# Mutating a nanobody against thioredoxin domain-containing protein 11

The target is the thioredoxin domain of human thioredoxin domain-containing protein 11.

Target sequence: IPAKPPVSFFSLRSPVLDLFQGQLDYAEYVRRDSEVVLLFFYAPWCGQSIAARAEIEQAASRLSDQVLFVAINCWWNQGKCRKQKHFFYFPVIYLYHRSFGPIEYKGPMSAVYIEKFVRRVMK

Starting nanobody, numbered sequentially along the chain: QVQLQESGGGLVQAGGSLRLSCTTSGFTSGIFFLSWFRQAPGEEREFVGAIIRKTGSIYYADSVKGRFTISRDNAKNTFYLQMNSLKTEDTAVYYCAALVVYRSGGRIIGFEFYWGQGTQVTVSS

Nothing here was measured: all structures and effects on binding are a model's predictions.

1. R107D changes a CDR3 arginine that hydrogen-bonds to the backbone of target S61 and rests against target D65. In what direction, if any, would it move binding? Prediction: Downward. Both contacts disappear, and the aspartate sits near the target's D65, where the two negative charges probably repel. The starting design remains the parent, the best design so far on which each step builds.

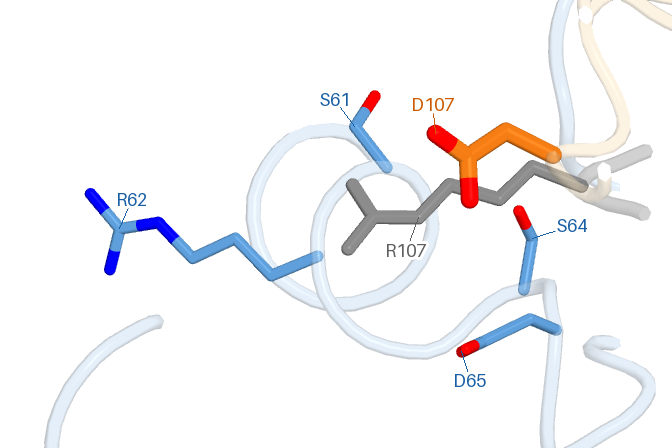
R107D beside target S61, R62, S64 and D65, with the old side chain gray, the new one orange and target residues blue. In every panel, a dashed line is a polar contact in that particular model; the description keeps to bonds found in a majority of the models.

2. I109V shortens a CDR3 residue that only grazes target R13, S14 and P15. If your budget covers only variants that improve binding, does this one qualify? Prediction: It doesn't; binding is flat. Valine brushes the same residues, suggesting that isoleucine's extra carbon contributes little.

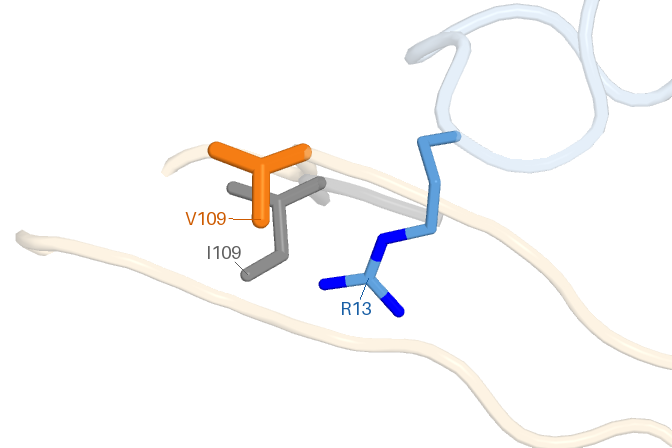
I109V beside target R13.

3. F113V replaces a CDR3 ring that lies against target L19 and Y26. Is the variant a stronger binder than the parent, or a weaker one? Prediction: Probably a weaker one. Valine makes no consistent contact with the target and seems too short to reach this hydrophobic patch. A salt bridge appears between binder R107 and target D65, apparently without making up the difference.

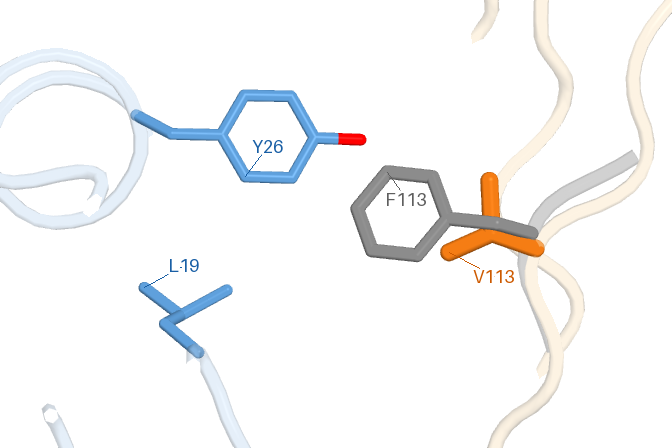
F113V beside target L19 and Y26.

4. R107T puts a small, neutral residue in place of the arginine that reaches target S61 and D65. Say we engineer it into the binder: gain, loss, or no real change in binding? Prediction: Loss. Threonine only skims target S61 and S64, and the hydrogen bond is gone. Since a neutral replacement also suffers, repulsion is unlikely to be the whole explanation for step 1. Arginine's length and positive charge probably help in their own right.

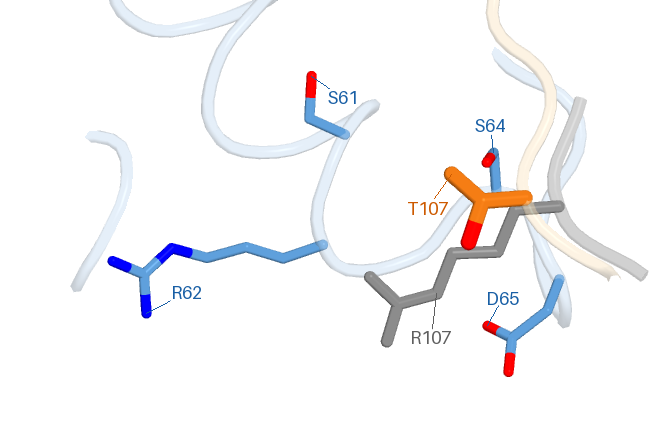
R107T beside target S61, R62, S64 and D65.

5. F111V removes the CDR3 ring nestled among target P15, V16, L17 and L68. What does it do to binding? Prediction: It weakens binding greatly. The model can no longer place the binder with confidence, so there are no new contacts to interpret. The ring likely anchors the loop on this nonpolar surface, which valine is too small to cover.

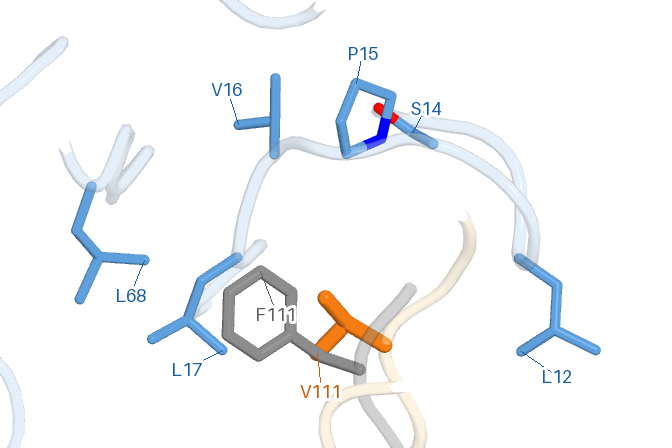
F111V beside target L12, S14, P15, V16, L17 and L68.

6. I108Y enlarges a CDR3 residue that touches target S64 and hydrogen-bonds to it through its own backbone. Which way, if at all, would binding move? Prediction: Downward. Tyrosine keeps those interactions and also reaches target L68, while the backbone hydrogen bond from binder Y60 to target Y29 is lost. The local contacts don't explain the decline, though the bulky ring may shift how the binder sits.

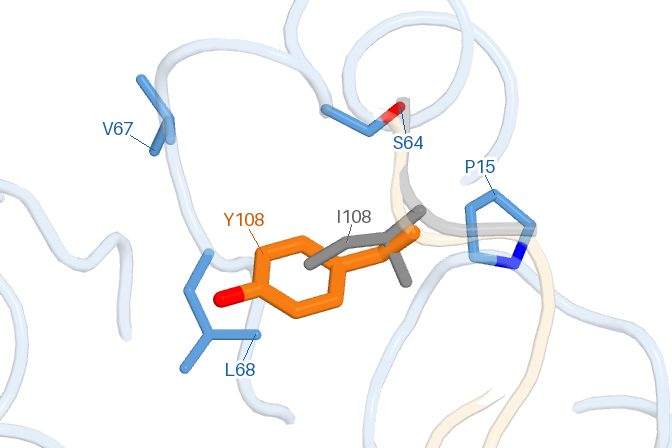
I108Y beside target P15, S64, V67 and L68.

7. I108L keeps the size of that same residue against target S64 but moves its branch point. Does it earn a place in a budget reserved for improved binders? Prediction: It doesn't; binding falls sharply. No reliable bound arrangement emerges. With both leucine and tyrosine faring worse, the position may depend on isoleucine's shape, whose branch next to the backbone could steady the loop.

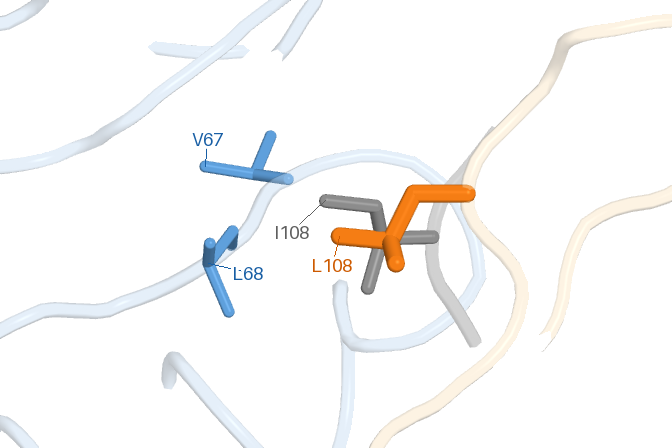
I108L beside target V67 and L68, with the old binder overlaid on the new pose.

8. I52F puts a ring at a CDR2 position where isoleucine touches target D33. Which better describes the variant, stronger than the parent or weaker? Prediction: A stronger binder. Phenylalanine still meets target D33 and extends to Y29 and V30 on the neighboring helix. Covering their nonpolar surfaces is the likely benefit. I52F is carried forward as the new parent.

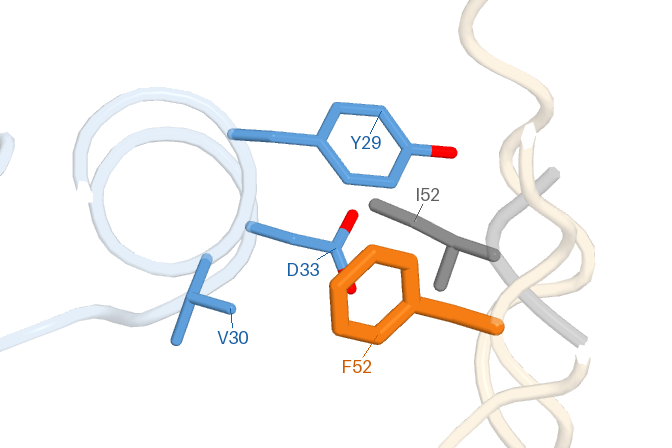
I52F beside target Y29, V30 and D33.

9. F52L trades that ring, which spans target Y29, V30 and D33, for an aliphatic side chain. Suppose we build it: gain, loss, or no real change in binding? Prediction: Loss. Leucine touches only target D33, as isoleucine did. Being hydrophobic appears insufficient here without the reach and broad face of a ring. The parent keeps F52.

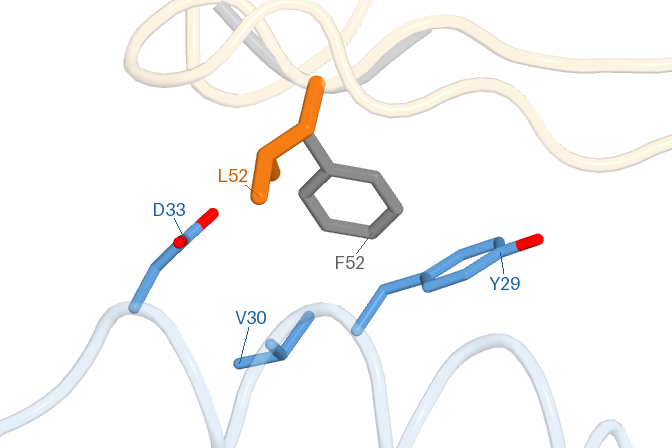
F52L beside target Y29, V30 and D33, with the old binder overlaid on the new pose.

10. I109V is now made in the I52F parent, where the isoleucine still brushes target R13, S14 and P15. What happens to binding? Prediction: Nothing notable; it holds steady. Valine stays in faint contact with target R13 and S14. As in step 2, the side chain seems too peripheral for trimming to matter.

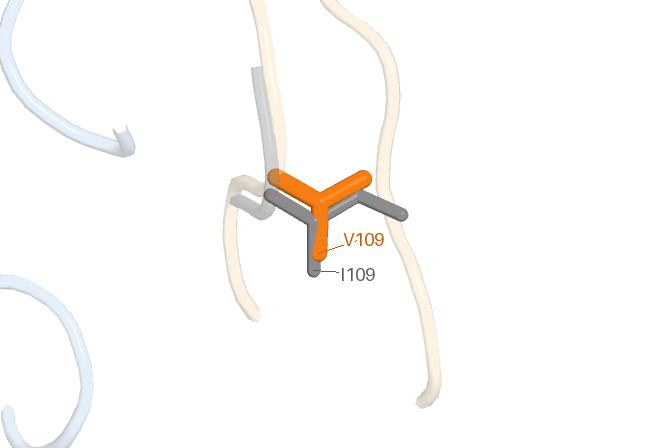
I109V, with no target residue near enough to be drawn.

11. I109Q makes the same residue, at the fringe of target R13, S14 and P15, polar. In what direction, if any, would this move binding? Prediction: No direction; it stays put. Glutamine grazes the same stretch. A buried hydrophobic site would usually resist such a swap, so this one is probably fairly exposed.

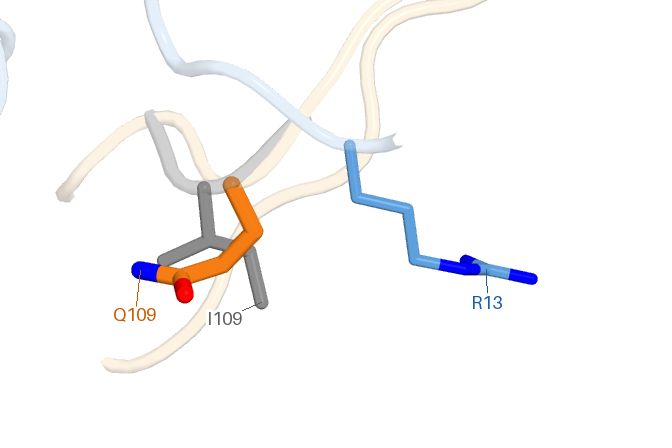
I109Q beside target R13.

12. F33S replaces a CDR1 ring that leans on target Y26 with a small polar side chain. With funds only for better binders, would you order it? Prediction: It qualifies; binding rises by a large margin. Serine hydrogen-bonds to target Y26. Elsewhere, binder F32 meets target V30, and binder E44 forms a salt bridge with target K80. Serine probably gives the tyrosine a polar partner while relieving crowding. F33S joins I52F in the parent.

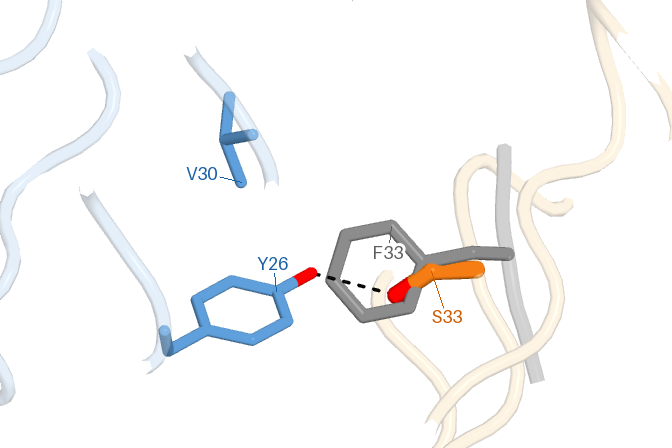
F33S beside target Y26 and V30.

13. I109M offers a longer, flexible side chain where isoleucine now skims target L12 through P15. Is this a stronger binder than the parent, or a weaker one? Prediction: Neither; it binds about equally. Methionine makes only glancing contact with target R13, S14 and P15. Binder Y102 and E112 gain polar interactions with target R13, while framework E44 and E46 lose some packing, and these shifts may cancel. The parent keeps I109.

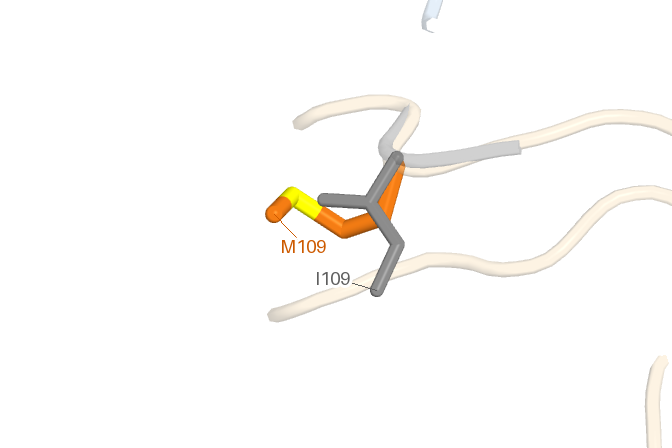
I109M, with no target residue near enough to be drawn.

14. T55S removes a methyl group from a CDR2 threonine that both touches and hydrogen-bonds to target D33. Say we make the mutation: gain, loss, or no real change in binding? Prediction: No real change. Serine gives up the packing but keeps the hydrogen bond, suggesting that the hydroxyl is the useful part. The parent keeps T55.

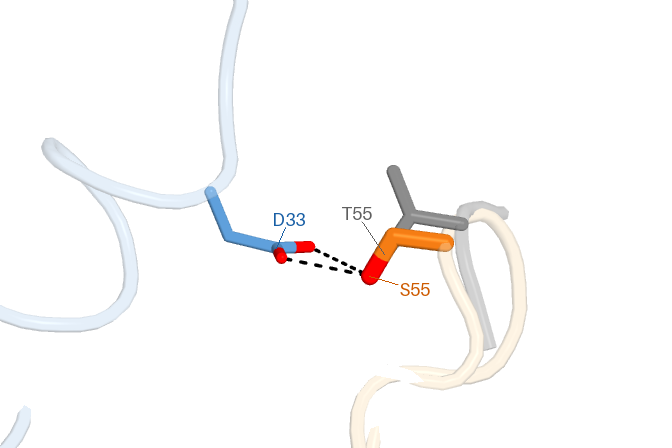
T55S beside target D33.

15. T55H exchanges that threonine, with its hydrogen bond to target D33, for a residue bearing an imidazole ring. What does this do to binding? Prediction: It weakens binding. Histidine lies against target D33 without hydrogen-bonding to it, and binder Y59 loses its own bond to that aspartate. Binder K65 also ends up near the similarly charged target R32. The larger side chain likely disturbs a polar arrangement that threonine and serine both fit.

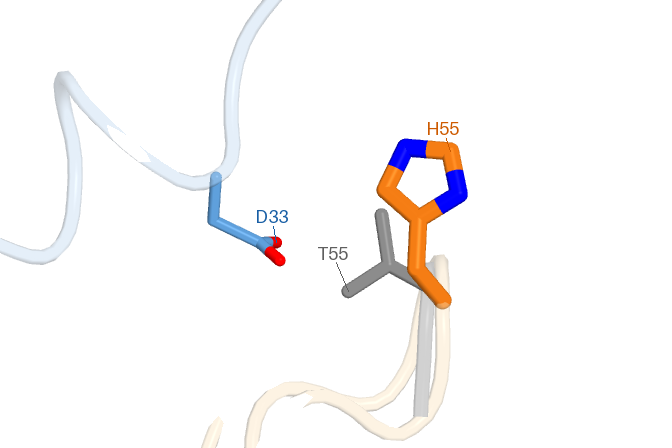
T55H beside target D33.

16. S57N lengthens a CDR2 residue that scarcely reaches target D33. Which way, if any, would binding move? Prediction: Slightly upward. Asparagine hydrogen-bonds to target D33, probably because its amide extends farther than serine's hydroxyl. S57N is carried forward.

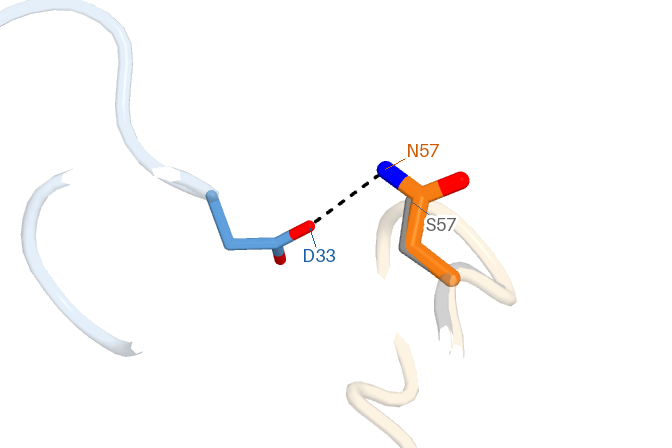
S57N beside target D33.

The best design overall is F33S+I52F+S57N. It is predicted to bind far better than the starting nanobody, and its interface is modelled with confidence.

Final sequence: QVQLQESGGGLVQAGGSLRLSCTTSGFTSGIFSLSWFRQAPGEEREFVGAIFRKTGNIYYADSVKGRFTISRDNAKNTFYLQMNSLKTEDTAVYYCAALVVYRSGGRIIGFEFYWGQGTQVTVSS

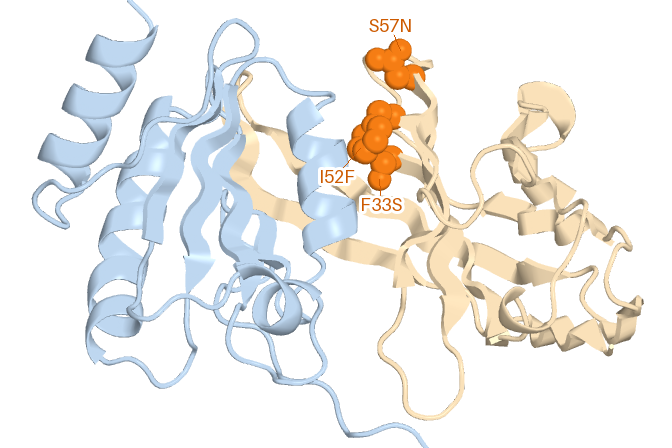
The whole final complex, with the target pale blue, the binder pale orange and the side chains of F33S+I52F+S57N as orange spheres.

Against this target, the predictions favor aromatic rings on the nonpolar patches. Binder F111 covers target P15, V16, L17 and L68, and binder F52 spans target Y29, V30 and D33. Binder F113 probably helps too, against target L19 and Y26. Framework F37 and F47 also contact target Y26, though neither is varied here.

Polar positions do best when size and reach match their partners. The model prefers a small hydrogen-bonding serine at binder position 33, facing target Y26. Around target D33, it favors a small hydroxyl-bearing residue at binder 55 and, slightly, asparagine at 57, alongside Y59. In CDR3, it favors arginine at 107 near target D65 and isoleucine at 108 against target S64, while binder position 109 tolerates every replacement tried.

The predictions argue against swapping the rings at binder 52, 111 and probably 113 for smaller aliphatic side chains. They also disfavor phenylalanine at 33, histidine at 55, a short or acidic residue at 107, and reshaping 108, even to a residue as similar as leucine.